Engineer: The target is 3-dehydroquinate dehydratase from Bacteroidota: MSEKRFHIAIVNGPNLNLLGKREPEIYGTMPFEEYLPMLRSKYEDIEIDYYQSNHEGDLIDYLQQTDEREEVVGIVLNAGGYTHTSIALRDTVAAISKRVIEVHISDPRKRESFRAISYLSDVVAATFSGYLLLGYDMGIDYLLFSDRK

The starting design is a 68-residue minibinder: RTEREEEIKLKLARIFQLIIRRRRNGEVDDEEIEENIEKLFEIVEMFNEGKDLDEIEEKVEEFLEELQ

How does it sit on the target?

Analyst: All structures and binding effects here are computed rather than measured, so they may be mistaken. On the binder's first helix, E6 and K9 form salt bridges with target K110 and D107, respectively. Binder F16 lies against target L134, D137, M138 and D141, and binder I20 meets target K42.

On the second helix, I33, E34 and I37 gather around target F145, while F41 rests on target F128 and Y142. Binder E38, E42 and E45 pair with target R148.

Engineer: How would you describe the impact of the binder change E6M on binding?

Analyst: Strongly negative, the prediction says. Methionine cannot keep the glutamate's salt bridge to target K110, but the mutant has no reliable placement, so the cause is uncertain.

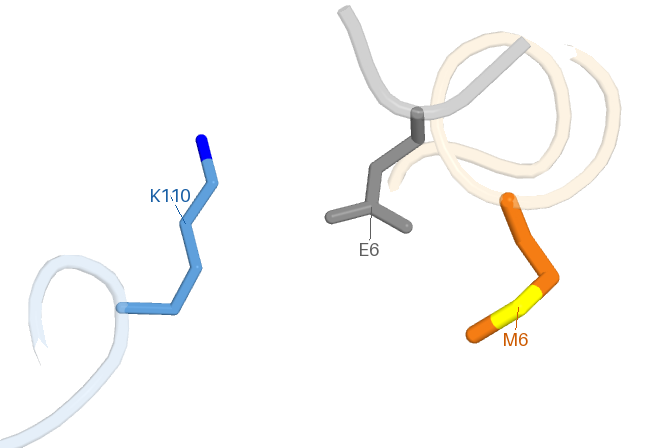
E6M beside target K110, with the old side chain gray, the new one orange and target residues blue. Here and below, any dashes link polar atoms that lie close in one sampled model; a bond that most other predictions lack is treated as absent in the text.

Engineer: In the model, does R24E/E34I/F41V tighten or loosen the complex?

Analyst: It loosens the modelled complex, leaving no dependable pose. Removing a like charge near target K42 sounds helpful, but valine may fail to fill the ring's place against target F128 and Y142. No change is isolated here.

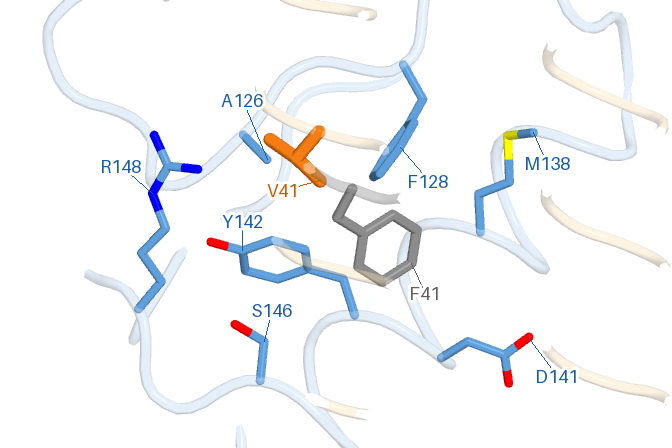
F41V with target F128, M138, D141 and Y142.

Engineer: Consider I20W. Does it raise, lower, or preserve binding?

Analyst: It raises predicted binding greatly. Tryptophan keeps the isoleucine's contact with target K42, while binder I37 now reaches target D141 and binder F41 reaches target M138. The larger ring may help both helices settle. This mutant becomes the running best.

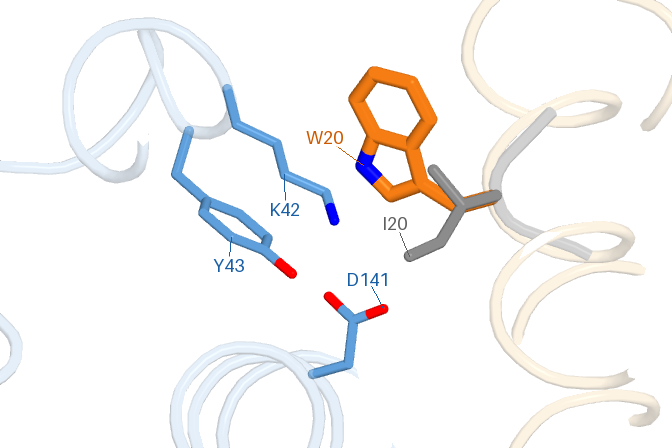
I20W with target K42, Y43 and D141.

Engineer: Verdict on adding F16H?

Analyst: Predicted to be very detrimental. Histidine still touches target L134 and M138, but trades packing against D137 and D141 for a hydrogen bond to D141. Binder W20 also bonds to that aspartate, while binder R23 loses its salt bridge to it. The exchange seems unfavorable in this background, so F16 stays.

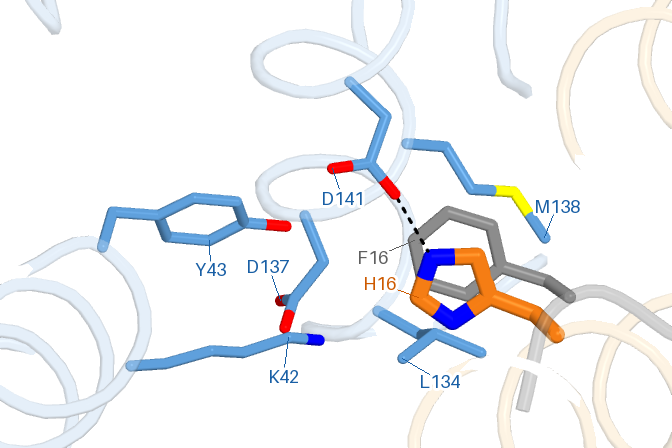
F16H with target L134, D137, M138 and D141.

Engineer: Is the E6D/F41M/E45F mutant a poorer binder than the running best?

Analyst: Yes, it is expected to be far poorer, and its position on the target is unresolved. It shortens the acid that pairs with target K110, removes one that pairs with R148, and replaces the ring lying against F128, M138, D141 and Y142. Any of these could contribute.

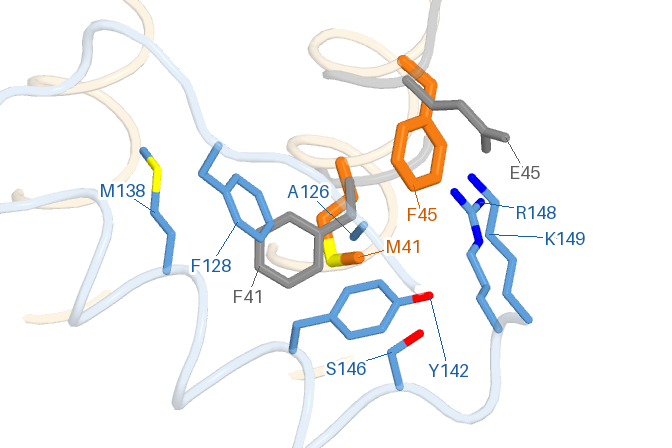
F41M/E45F with target F128, M138, Y142 and R148.

Engineer: Up, down, or flat: binding after K9Y/I33Y/E38D?

Analyst: Down, in the model. The tyrosines make hydrogen bonds to target D107 and D141, but salt bridges disappear from binder positions 9, 38 and 23 to target D107, R148 and D141, respectively. The new bonds may not repay the lost charge pairing.

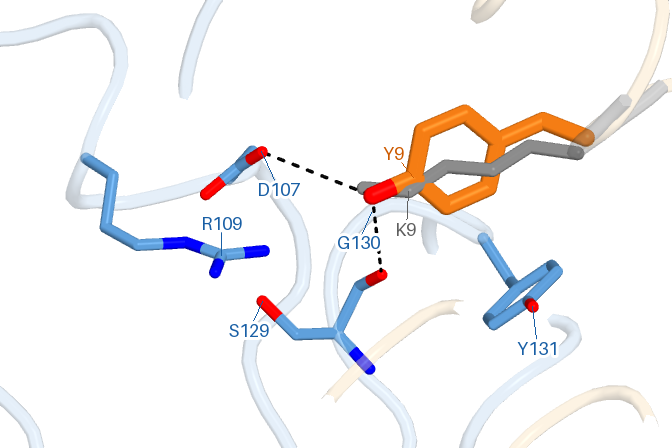
K9Y with target D107, S129, G130 and Y131.

Engineer: What impact does T2S/E6D/K9M/F47D have?

Analyst: A strongly negative one, as computed. Binder M9 lies against target G130 and Y131 but lacks the lysine's bonds to D107 and the S129 backbone, and binder D6 lets go of target K110. Positions 2 and 47 make little or no contact, so the lost polar links are a plausible cause.

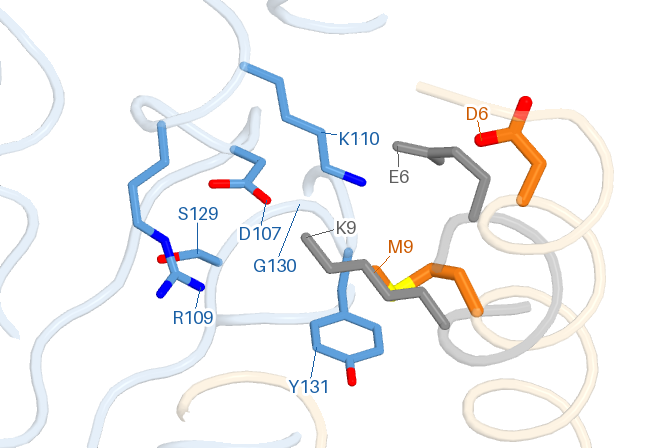
K9M/E6D with target D107, K110, S129 and Y131.

Engineer: Does E6Y/I33L/E38R tighten or loosen the complex?

Analyst: Neither; the modelled complex is about as tight. Binder L33 keeps the contact with target F145, and position 38 switches its salt bridge from target R148 to D147. Binder Y6 only grazes target K110, so that salt bridge appears dispensable here. The running best still carries I20W alone.

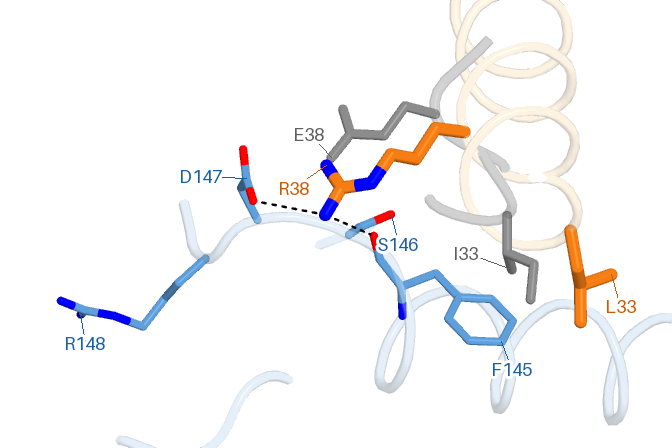
E38R/I33L with target F145, S146, D147 and R148.

Engineer: Consider F41L/E42D/V44E. Is binding raised, lowered, or preserved?

Analyst: Predicted binding is sharply lowered, and no trustworthy pose emerges. Binder F41 and V44 normally cover target F128, whereas E42 hardly reaches the target. Losing a ring and adding a charge probably suits that nonpolar patch poorly.

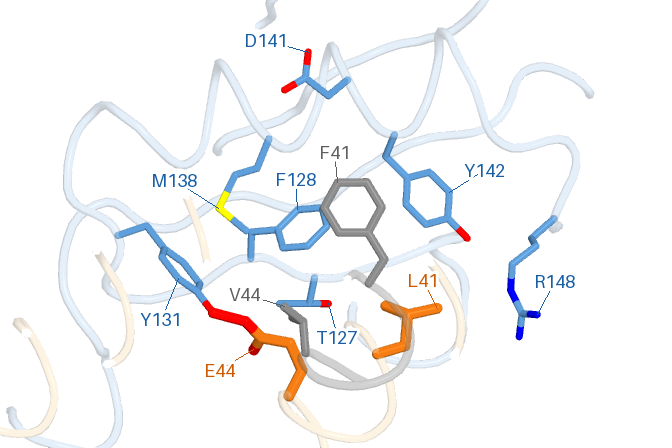
F41L/V44E with target F128, Y131, M138 and Y142.

Engineer: Verdict on A13M/E34R/E38N?

Analyst: Beneficial, by prediction. Binder M13 fills out against target Y131 and L134, which alanine only brushes. Binder R34 turns a faint contact with target F145 into packing and a backbone hydrogen bond, and pairs with target D147. These gains seem to outweigh position 38 losing its salt bridge to target R148. All three changes join the running best.

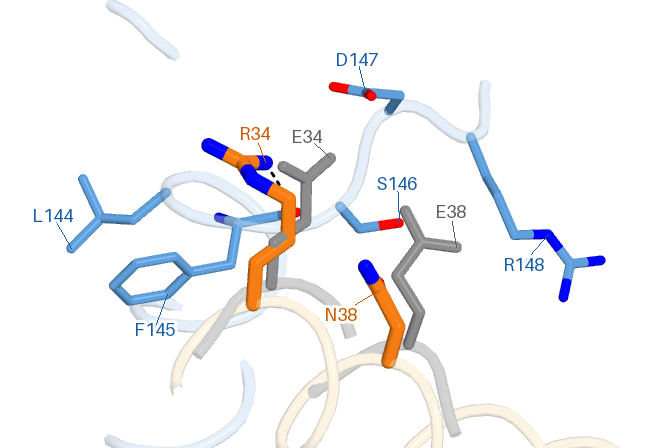
E38N/E34R with target F145, S146, D147 and R148.

Engineer: Is L12I/N38Q/E45M/N48Q a poorer binder than the running best?

Analyst: Yes, poorer in the model. Binder I12 stays on target Y131 and Q38 gains a bond to the target's F145 backbone. However, position 45 loses its salt bridge to target R148, and position 48 its hydrogen bond to the T127 backbone. The packing that replaces them may be worth less.

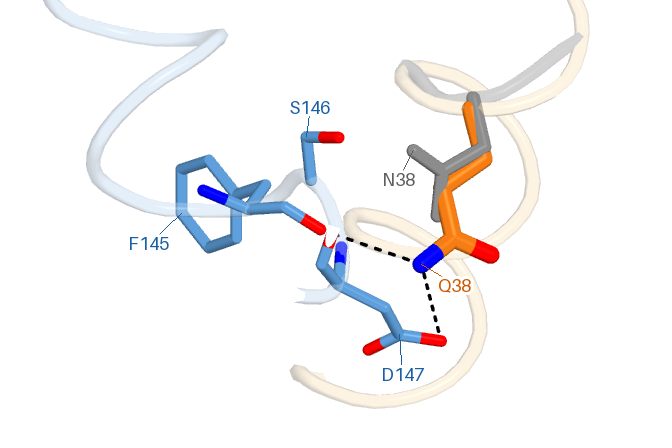
N38Q with target F145, S146 and D147.

Engineer: Up, down, or flat after K9R/F16H/I33K/I37L?

Analyst: Predicted binding goes up, and all four changes carry forward. Binder R9 keeps the lysine's bonds and adds packing against target D107 and G130, while binder K33 and L37 still meet target F145. H16 makes the same contacts as when F16H alone does badly, so they don't explain the difference. The other changes may compensate for it or alter its setting.

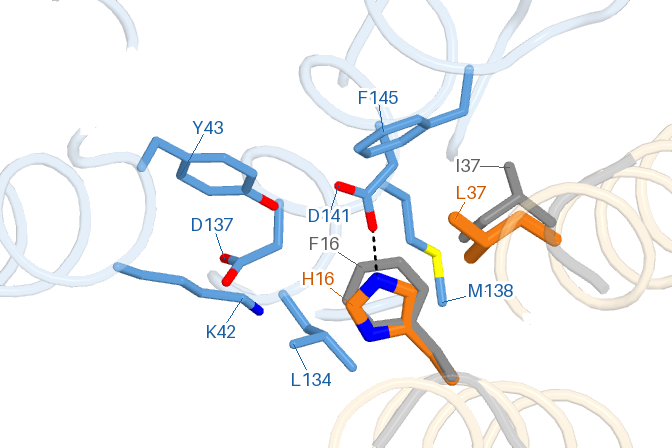
F16H/I37L with target L134, M138, D141 and F145.

Engineer: How would you describe the impact of R34Q?

Analyst: Negligible, according to the prediction. Glutamine loses the salt bridge to target D147 but retains the packing and backbone hydrogen bond at F145, suggesting that the charge matters little. R34 stays.

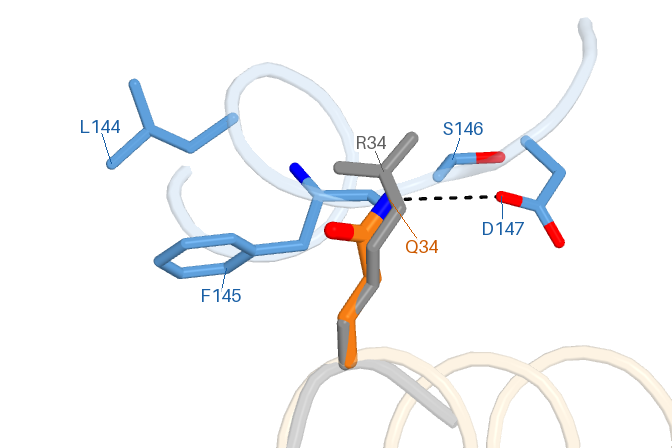
R34Q with target L144, F145, S146 and D147.

Engineer: Does R9K/K11R/D29T tighten or loosen the complex?

Analyst: Neither, as modelled. Lysine still bonds to target D107 and the S129 backbone, and binder positions 11 and 29 have no lasting target contact before or after. The running best is unchanged.

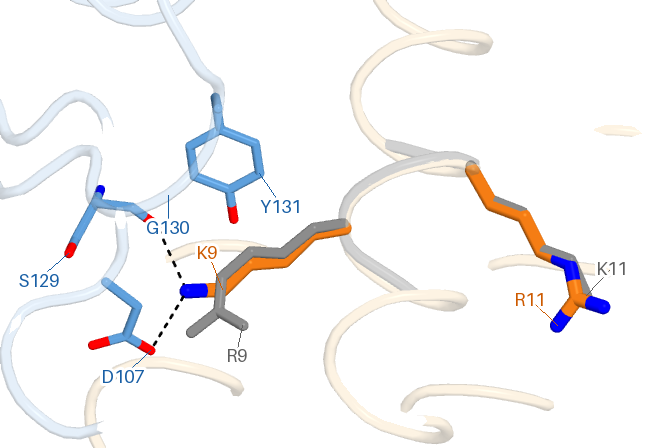
R9K/K11R with target D107, S129, G130 and Y131.

Engineer: Consider F47T. Does it raise, lower, or preserve binding?

Analyst: It roughly preserves computed binding. Either side chain merely skims target Y131, so this ring seems peripheral, although a few contacts shift elsewhere. The change is not kept.

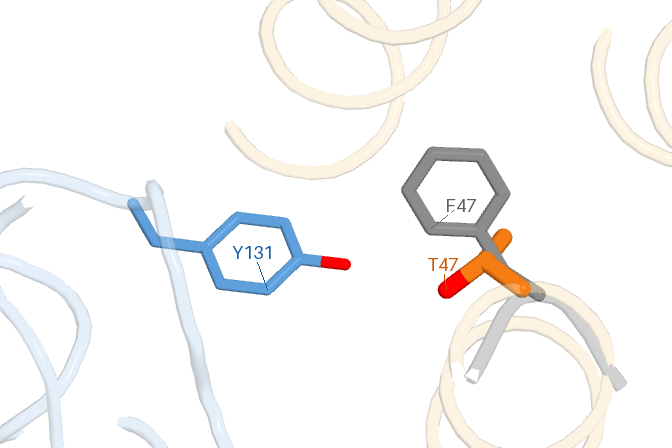
F47T with target Y131.

Engineer: Verdict on R9F/L12R/F47N/N48S?

Analyst: Very detrimental, in the prediction. Binder F9 touches target G130 and Y131 but loses the bonds to D107 and S129. Binder R12 swaps packing on target Y131 for a hydrogen bond, and the shorter S48 loses the bond to target T127. Removing the charge at position 9 again accompanies a decline, though never in isolation.

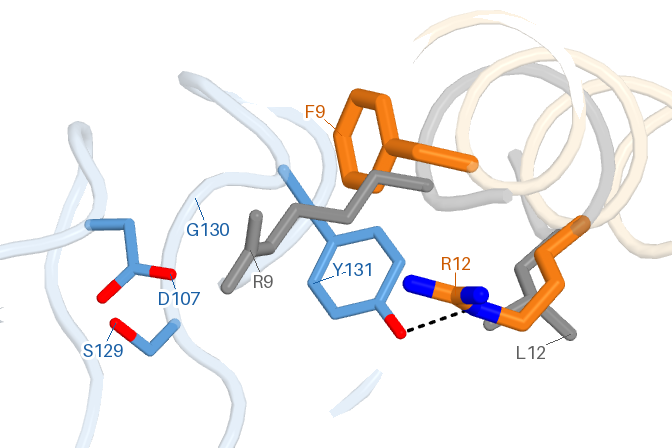
R9F/L12R with target D107, S129, G130 and Y131.

Engineer: Is E6L/R34L/N38G/V44E a poorer binder than the running best?

Analyst: Yes, predicted to be much poorer. Binder positions 34 and 38 lose their hydrogen bonds to the target backbone around F145 and D147, and binder R9 loses its salt bridge to target D107. E44 bonds to target Y131 but puts a charge against F128. The damage may come from several places.

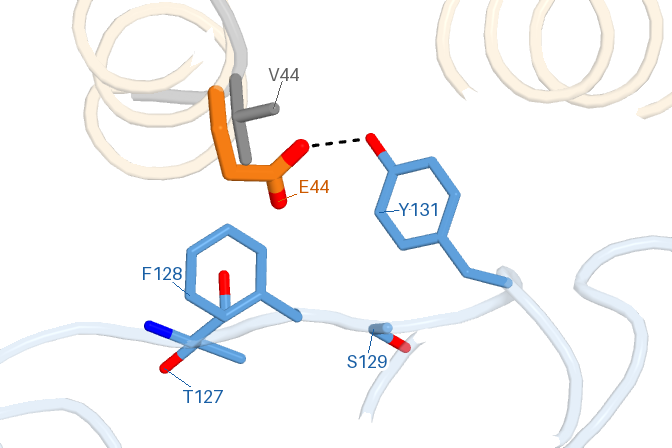
V44E with target T127, F128, S129 and Y131.

Engineer: Up, down, or flat: binding after Q17A/L37Y/F41I?

Analyst: Far down, as computed. Binder I41 keeps only target Y142, losing F128, D141 and S146. Y37 retains the leucine's partners and A17 gives up just a faint contact, while binder W20 parts from target D141. Losing the ring at 41 is a likely contributor, though the bulkier tyrosine could also disturb the fit.

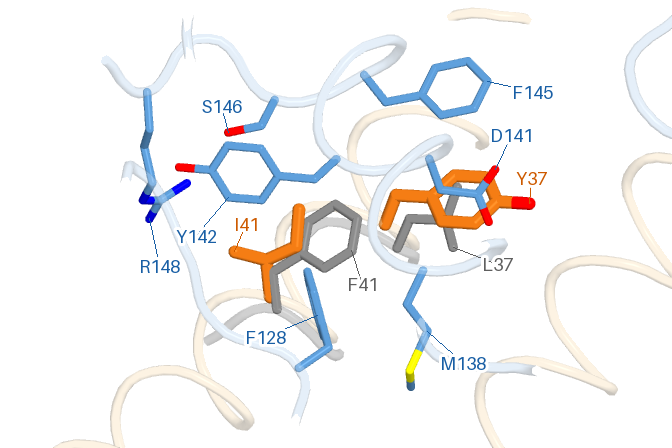
F41I/L37Y with target F128, D141, Y142 and F145.

Engineer: And the impact of R9K/L10V/E61N/E65A?

Analyst: Expected to be negligible. Lysine again maintains the salt bridge to target D107, and the other positions, on the binder's first and third helices, make no steady contact with the target. None of these changes is kept.

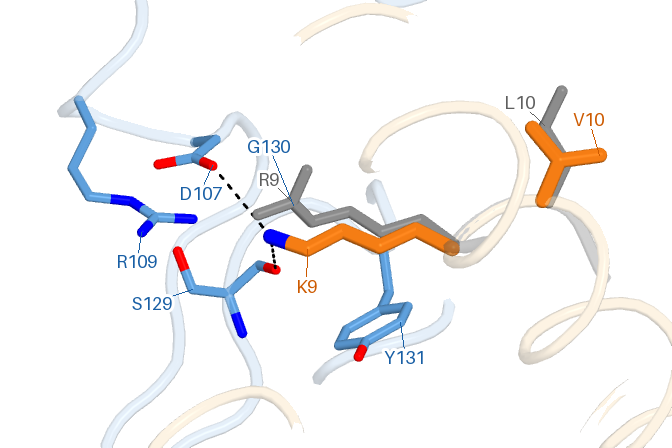
R9K/L10V with target D107, R109, S129 and Y131.

Engineer: Which design comes out best overall?

Analyst: The one carrying K9R/A13M/F16H/I20W/I33K/E34R/I37L/E38N. It is predicted to bind far better than the start, with a confidently modelled interface: RTEREEEIRLKLMRIHQLIWRRRRNGEVDDEEKRENLNKLFEIVEMFNEGKDLDEIEEKVEEFLEELQ

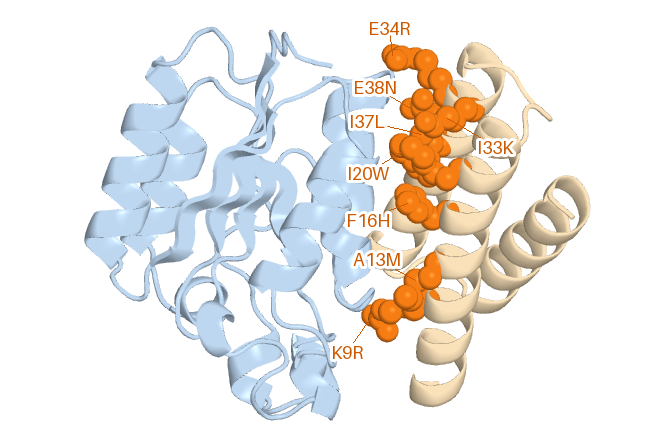
The final complex, with the target pale blue, the binder pale orange and side chains that differ from the start as orange spheres.

Engineer: So what does this target want from a binder?

Analyst: On the binder's first helix, the predictions favor tryptophan at 20, against target K42, Y43 and D141; that is the only gain traced to a single change. They favor lysine or arginine at 9, facing target D107, and nonpolar side chains at 12 and 13 over target Y131. Position 16 covers target L134 and M138, but histidine there does well only alongside other changes.

On the second helix, they favor phenylalanine at 41 and valine at 44 over target F128, and leucine or isoleucine at 37 against target F145. Side chains that hydrogen-bond to the target backbone also appear useful: arginine or glutamine at 34, and asparagine at 38 and 48.

They argue against an uncharged residue at 9, a nonaromatic one at 41 or glutamate at 44, although those warnings all rest on combined changes. Methionine at 6 is strongly disfavored even alone, so glutamate is the safer choice near target K110.